Biochemist: Which surface of the target does the binder cover? The target is a gamma-glutamylcyclotransferase family protein from sea stars (Asteroidea), and the binder is a 79-residue minibinder.

Target: MAAFHRLFVYGTLKRGQPNAEQFGPKNGVANYIGQARTVQKWPLVIASQCNIPYLLDREGIGNNIIGEIYEVDDKMLQHCDVFESCPQYYQRTTIQVQLIEDSAGSKVEGNIDDIFVYVLRDFKDFMLELPQYECYDSCGPHGLTYRSRYERLREYANHRLEVMKEKA

Starting binder: MYKVTLQLSEPATIEDTEALRGVKLISMDGKEFIYEVDAISVTEDFVEHLVENLLDSVIDNSVNPEIIPEIESYELEEQ

The two are predicted to dock like this:
């Protein structure tokens, strides 16, 4: 029997966002479940020259984050771990979310107590000073449209070093 | 189980081999890095992201941070 996992996405993997195609069937199974909001507050910022949304691992600060729930098989979860460069970049952890809508757009209630999410745990202090958002949209009014690493100048291959703490 | 061989544009040496999920560095010799990768299956997208992650790991953990290698080629073999 294939195992399935629930994944909360808040950034470029959301429907209509730049990397939504990563949930395509060639990479595994991903079923859209609906929209949800985080129960605890989290800082969601946009940073680096690639304008990447980061959910910072500082529970209790920021906003209740609106995002999407997918149900994914092991193949897709492994793909997402590679896509997010886990664990050297993002960490996969669990959080609580409150359901907003199901896949048909009908309002629903209920919580999921331990849903997977990717967070940035080891980040530079300036990240907490950036504008904080409730809901990510690459083309939102912030003007920080997502740029993939293939769209930037070659010498900026290490955009991750812009945000991560230096090693001790 | 897969073997990934990277050929870099510049030689590199890394000291800290932080675990990438399902990835183990097997050999490091100048411009050549060989990894063992525990993947359920591979697609073209998976391999492209993996290879980029491996390069970033080399750059981030290099003892010579002023030298920035690029991928010249890579090879994937199923074990």
């Amino acid at each position: 029997m294939a195992a399935f996992h629930r994944l909360f996405v808040y950034g470029t993997l959301k429907r209509g966002q730049p990397n939504a195609e990563q949930f395509g069937p060639k990479n595994g199974v991903a079923n859209y479940i609906g929209q949800a909001r985080t129960v605890q507050k989290w800082p969601l910022v946009i940073a680096s020259q690639c304008n990447i949304p980061y959910l910072l691992d500082r529970e209790g600060i920021g906003n209740n984050i609106i995002g999407e729930i997918y149900e994914v098989d092991d193949k897709m979860l492994q793909h997402c771990d590679v896509f997010e460069s886990c664990p050297q970049y993002y960490q996969r952890t669990t959080i609580q979310v409150q359901l907003i809508e199901d896949s048909a757009g009908s309002k629903v209630e209920g919580n999921i107590d331990d849903i997977f999410v990717y967070v940035l745990r080891d980040f530079k202090d300036f990240m907490l000073e950036l504008p904080q958002y409730e809901c990510y949209d690459s083309c939102g009014p912030h003007g920080l449209t997502y740029r993939s690493r293939y769209e930037r100048l070659r010498e900026y291959a290490n955009h991750r070093l812009e945000v991560m703490k230096e090693k001790a | 189980m897969y073997k990934v061989t990277l050929q870099l544009s510049e030689p590199a040496t890394i000291e800290d081999t932080e675990a990438l999920r399902g990835v183990k560095l097997i050999s490091m010799d100048g411009k050549e890095f060989i990894y063992e990768v525990d993947a359920i299956s591979v697609t073209e997208d998976f391999v492209e992201h993996l290879v980029e992650n491996l390069l970033d790991s080399v750059i981030d953990n290099s003892v010579n941070p002023e030298i920035i290698p690029e991928i010249e080629s890579y090879e994937l073999e199923e074990q």

Structural biologist: It covers the target helix running through Q78, H79 and V82, with Q22 and N27 nearby, the loop around Q88, and an arginine-rich stretch from R149 to K167. A binder helix and several loops make the contacts. Every structure and binding effect we discuss is computed, not measured.

Biochemist: The first trial is F46I. F46, in the binder's helix, rests against the target's Q78, H79 and V82. Is the variant predicted to be a stronger or weaker binder than the start?

Structural biologist: A weaker one, by prediction, with no reliable placement on the target. A shorter, branched side chain probably cannot cover those residues as the flat ring does.

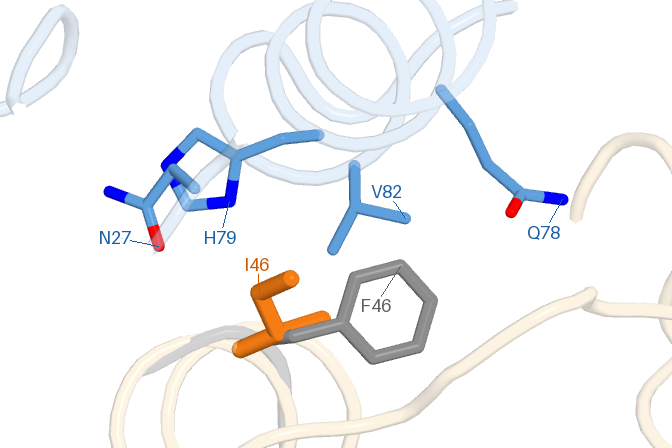
F46I laid onto the earlier design's pose, with the old side chain gray, the new one orange, and target residues N27, Q78, H79 and V82 blue. Here and below, any dashes link polar atoms that lie close in one sampled model; the description keeps to bonds found in a majority of the models.

Biochemist: The binder's helical E52 lies against the target's Y150 and hydrogen-bonds to it. E52D: keep or toss?

Structural biologist: Toss; predicted binding worsens, and the docking becomes uncertain. Aspartate keeps the charge but is one carbon shorter, so reach may matter here.

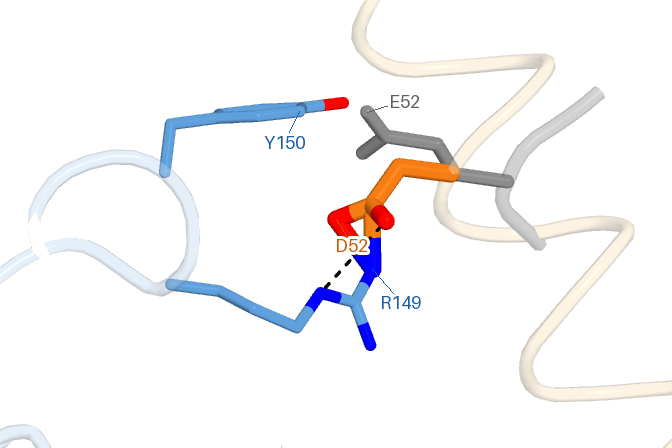
E52D with target residues R149 and Y150.

Biochemist: D60, further along the binder helix, touches the target's L161. Would D60N be expected to raise or lower binding?

Structural biologist: It is expected to lower it, and no dependable pose emerges. The shape hardly changes, which suggests the negative charge is useful near the target's arginines.

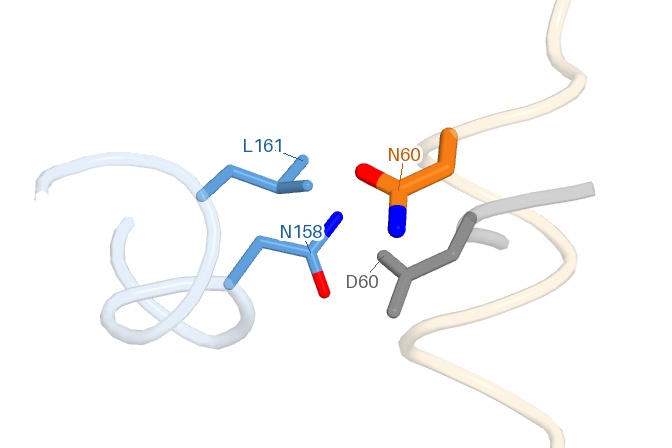
D60N laid onto the earlier pose, with target residues N158 and L161.

Biochemist: Its helix neighbor I59 has no consistent contact with the target. Does computed binding rise after I59T?

Structural biologist: No, it is predicted to fall, and the placement is unreliable. The contacts don't explain this, though isoleucine may support the binder's own fold.

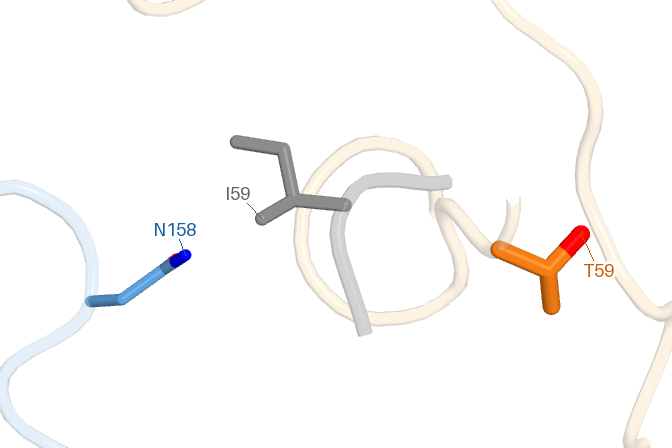
I59T laid onto the earlier pose, with target residue N158.

Biochemist: S57, on the same helix, hydrogen-bonds to the target's Q88. Is S57L modelled as stronger or weaker than the best design so far?

Structural biologist: Neither; its predicted binding is about the same. Leucine leans on Q88, perhaps making up for the lost hydrogen bond. We stay with the starting design.

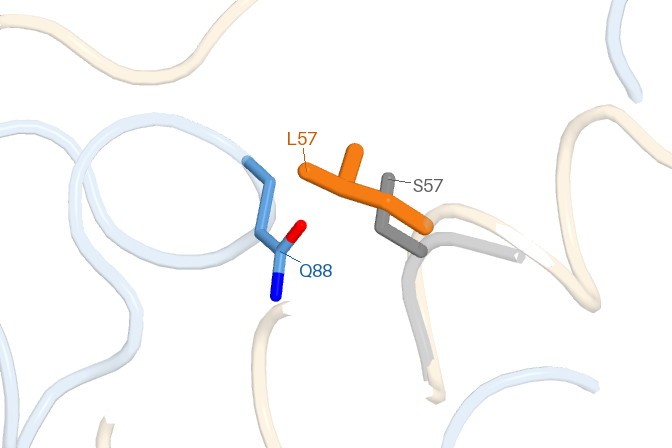
S57L with target residue Q88.

Biochemist: A39, in a binder loop, only grazes the target's Q78. Keep or toss A39L?

Structural biologist: Toss; modelled binding worsens, without a convincing pose. The backbones of binder residues D38 and I40 both hydrogen-bond to Q78, and a larger side chain between them may disturb that arrangement.

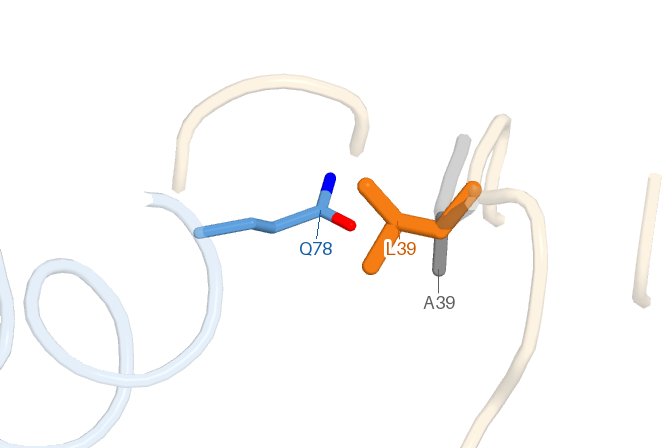
A39L laid onto the earlier pose, with target residue Q78.

Biochemist: The binder's helical H49 hydrogen-bonds to the target's Q22 and sits against F83. Is H49N predicted to raise or lower binding?

Structural biologist: Raise it greatly, the prediction says, making this the best design so far. N49 keeps both contacts. Elsewhere, binder D45 gains packing and a hydrogen bond with target N27, and binder L50 meets V82, while E52 loses its hydrogen bond to Y150. The smaller polar side chain may let the helix seat better.

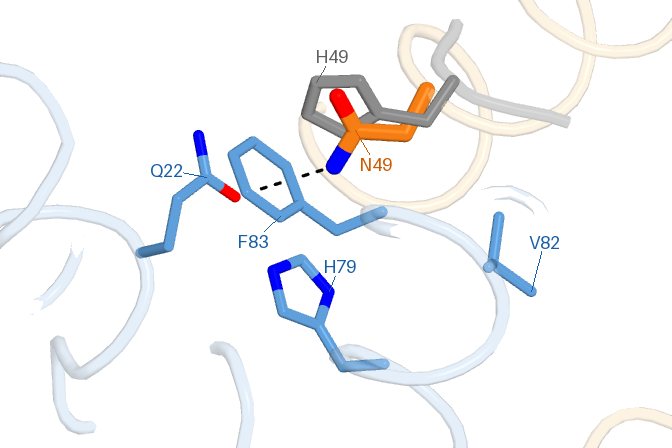
H49N with target residues Q22, H79, V82 and F83.

Biochemist: In that design, helical D56 forms a salt bridge with the target's R149 and contacts R160. Does modelled binding rise after D56Y?

Structural biologist: Yes, by a large predicted margin, so we carry Y56 forward with N49. The tyrosine lies against target A157, H159 and R160 and hydrogen-bonds to R152. Binder N49 gains a hydrogen bond to R149, though N53 loses one to S85. The ring's broad contact plausibly outweighs the salt bridge.

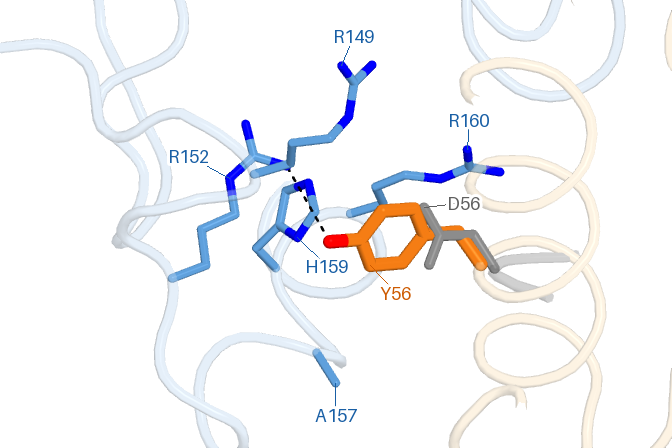
D56Y with target residues R149, R152, A157, H159 and R160.

Biochemist: Binder loop residue A19 brushes the target's C86, P87 and Q88. Is the A19G variant expected to be stronger or weaker?

Structural biologist: Much weaker, as modelled. Glycine still skims P87 and Q88, but despite some new contacts elsewhere, binder D45, F46 and L50 lose packing on N27, H79 and V82, respectively. A more flexible loop might unsettle the wider interface.

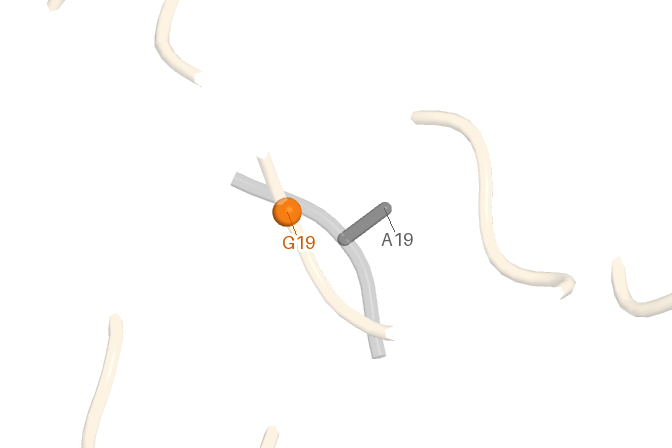
A19G, with no target residue close enough to be drawn.

Biochemist: N61, on the binder helix, hydrogen-bonds to the target's K167. N61D: keep or toss?

Structural biologist: Toss; predicted binding worsens sharply. Aspartate might seem suited to lysine, yet it holds no lasting target contact, and binder F46 and L50 lose packing on H79 and V82. Another acid beside the binder's D60 may be unfavorable.

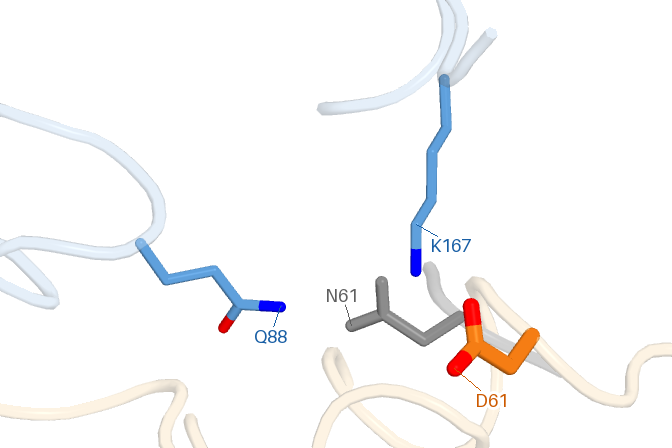
N61D with target residues Q88 and K167.

Biochemist: Back to the binder's A39 and its faint contact with Q78. Would A39S be expected to raise or lower binding?

Structural biologist: It is predicted to lower it greatly, and the model cannot place the variant with confidence. Serine adds only a hydroxyl, so the site may tolerate very little beyond a methyl group.

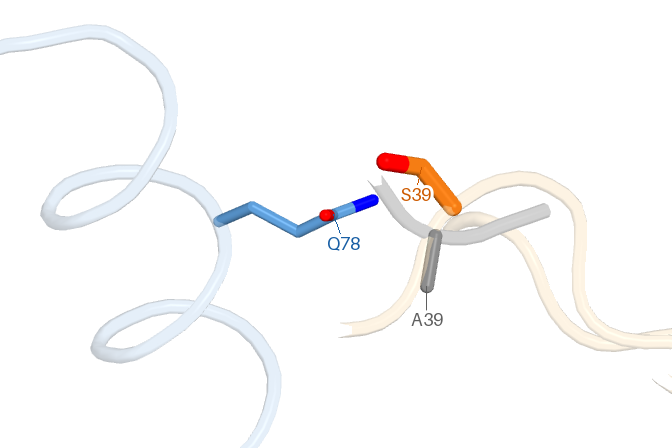
A39S laid onto the earlier pose, with target residue Q78.

Biochemist: The binder's helical L50 now rests on the target's V82. Does predicted binding rise after L50Q?

Structural biologist: No, the prediction falls steeply, leaving no trustworthy pose. A polar amide is probably a poor partner for valine's hydrophobic side chain.

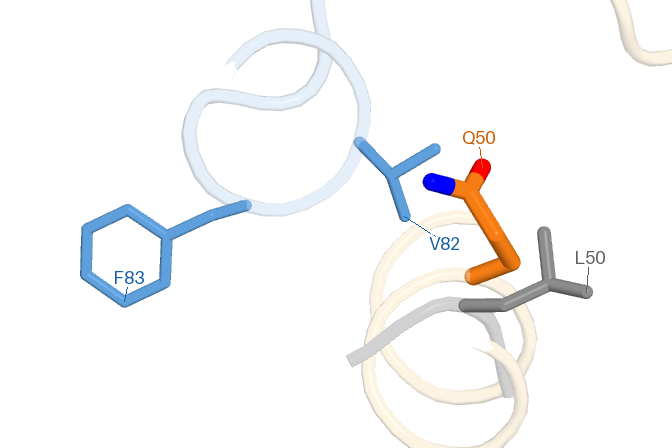
L50Q laid onto the earlier pose, with target residues V82 and F83.

Biochemist: T43, in the loop before the binder helix, hydrogen-bonds to the target's N27. Is T43I modelled as stronger or weaker?

Structural biologist: Far weaker in the prediction, with its position on the target unresolved. Isoleucine lacks the hydroxyl for that bond and adds bulk at a polar site; either could matter.

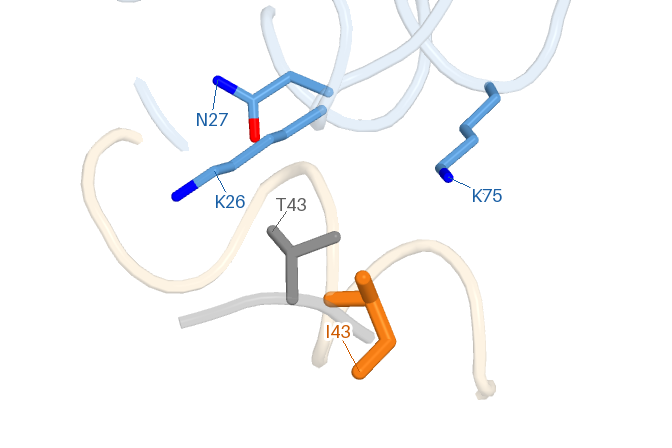
T43I laid onto the earlier pose, with target residues K26, N27 and K75.

Biochemist: And A39K, replacing the binder alanine that grazes Q78? Keep or toss?

Structural biologist: Toss; computed binding is much worse, again without a settled pose. Hydrophobic, polar and charged replacements all fare badly, and all are larger than alanine. Limited room is a reasonable guess, though the slight target contact cannot establish it.

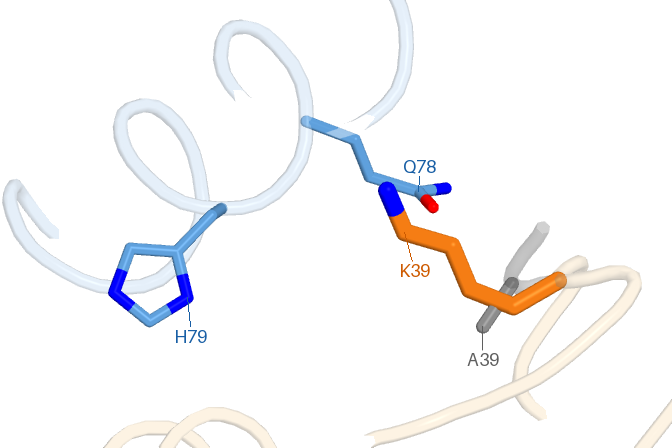
A39K laid onto the earlier pose, with target residues Q78 and H79.

Biochemist: D16, in a binder loop, makes a salt bridge with the target's K167. Is D16G predicted to raise or lower binding?

Structural biologist: Lower it substantially, as computed. Glycine has no persistent target contact. A few contacts appear elsewhere, but binder D38 loses its backbone bond to Q78, and F46 comes away from Q78 and H79. The salt bridge may help hold the whole binder in position.

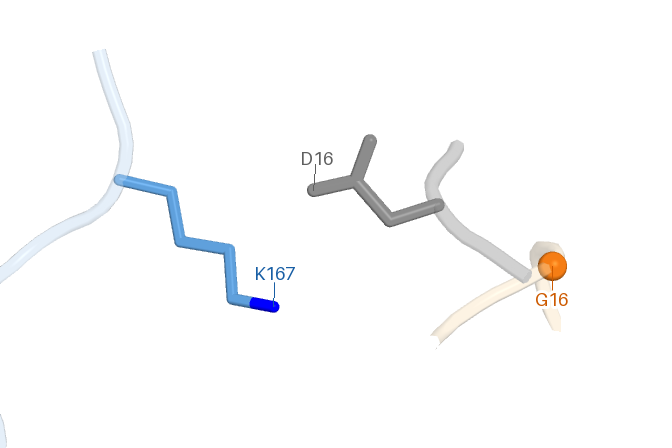
D16G with target residue K167.

Biochemist: The binder's N49 hydrogen-bonds to target Q22 and R149 and touches F83. Does computed binding rise after N49L?

Structural biologist: No, predicted binding drops a long way. Leucine contacts V82 and F83 but cannot make either hydrogen bond, and binder T43 loses its bond to N27. With histidine also behind asparagine, the site appears to want something both compact and polar.

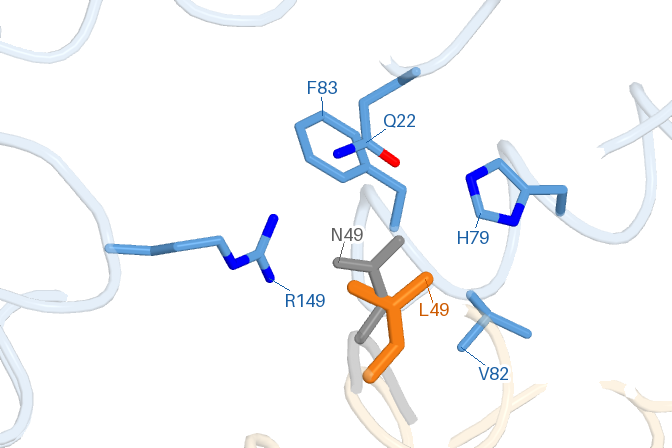
N49L with target residues Q22, H79, V82, F83 and R149.

Biochemist: The binder's Y56 hydrogen-bonds to target R152 and covers A157, H159 and R160. Is Y56F expected to be stronger or weaker?

Structural biologist: Much weaker, by prediction. The ring gives up those contacts for target L153, and binder D60 loses its salt bridge with R160. Only the hydroxyl is removed, so it probably helps position the ring.

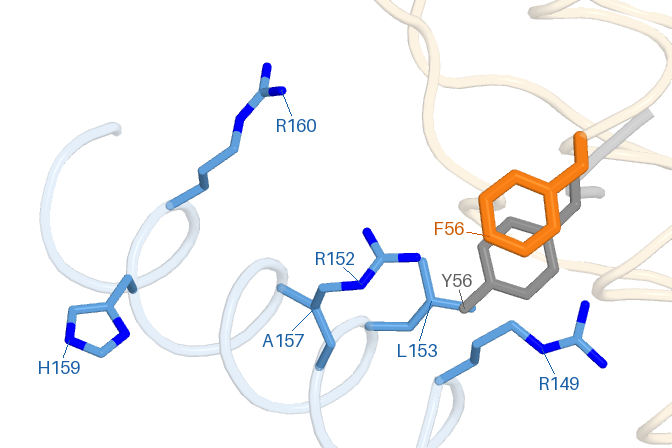
Y56F with target residues R149, R152, L153, A157, H159 and R160.

Biochemist: Return to the binder's loop residue T43, hydrogen-bonded to the target's N27. T43S: keep or toss?

Structural biologist: Keep; predicted binding improves, and this becomes the best design so far. Serine preserves the bond and also touches target K26. Elsewhere, binder L20 gains packing on V82 and E70 on R154, and N53 regains its bond to S85. Taken with T43I, this suggests a hydroxyl with minimal bulk fits best.

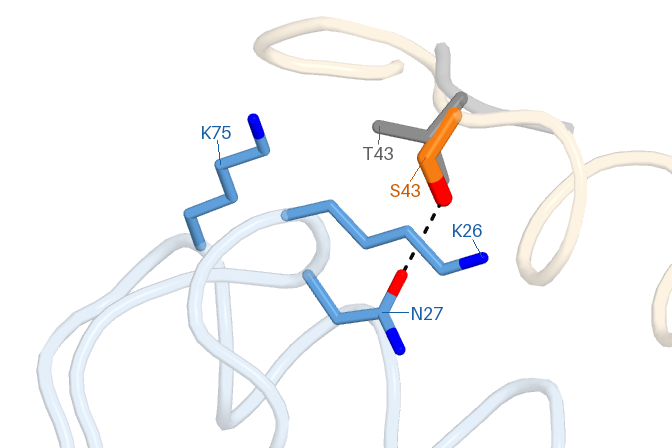
T43S with target residues K26, N27 and K75.

Biochemist: Which design is best overall?

Structural biologist: The one carrying the mutations H49N, D56Y and T43S. It is predicted to bind far better than the start, with a confidently modelled interface.

Final binder: MYKVTLQLSEPATIEDTEALRGVKLISMDGKEFIYEVDAISVSEDFVENLVENLLYSVIDNSVNPEIIPEIESYELEEQ

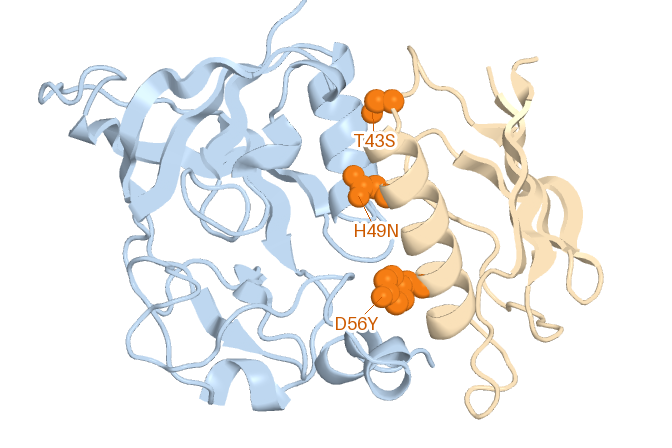
The final complex, with the target pale blue, the binder pale orange, and side chains that differ from the start as orange spheres.

Biochemist: So what does this target want from a binder?

Structural biologist: The predictions favor a helix with an aromatic ring at binder position 46 over the target's Q78, H79 and V82, and a hydrophobic L50 against V82. Beside these, they favor small hydrogen-bonding side chains: N49 for Q22 and R149, and S43 for N27. Position 56 does best with tyrosine against A157, H159 and R160. Its hydroxyl seems important, although the bond to R152 is not seen in the final model.

The target's basic residues favor well-placed acids: binder D16 with K167, D60 with R160, and the longer E52 with R149. Extra charge is not automatically helpful, since position 61 prefers neutral asparagine to aspartate. Position 57 accepts serine or leucine about equally.

The predictions argue against swapping the polar groups at 43 and 49 for hydrophobic ones, enlarging A39, putting glycine at 16 or 19, or making I59 polar. Even binder residues with little or no target contact can be costly to change.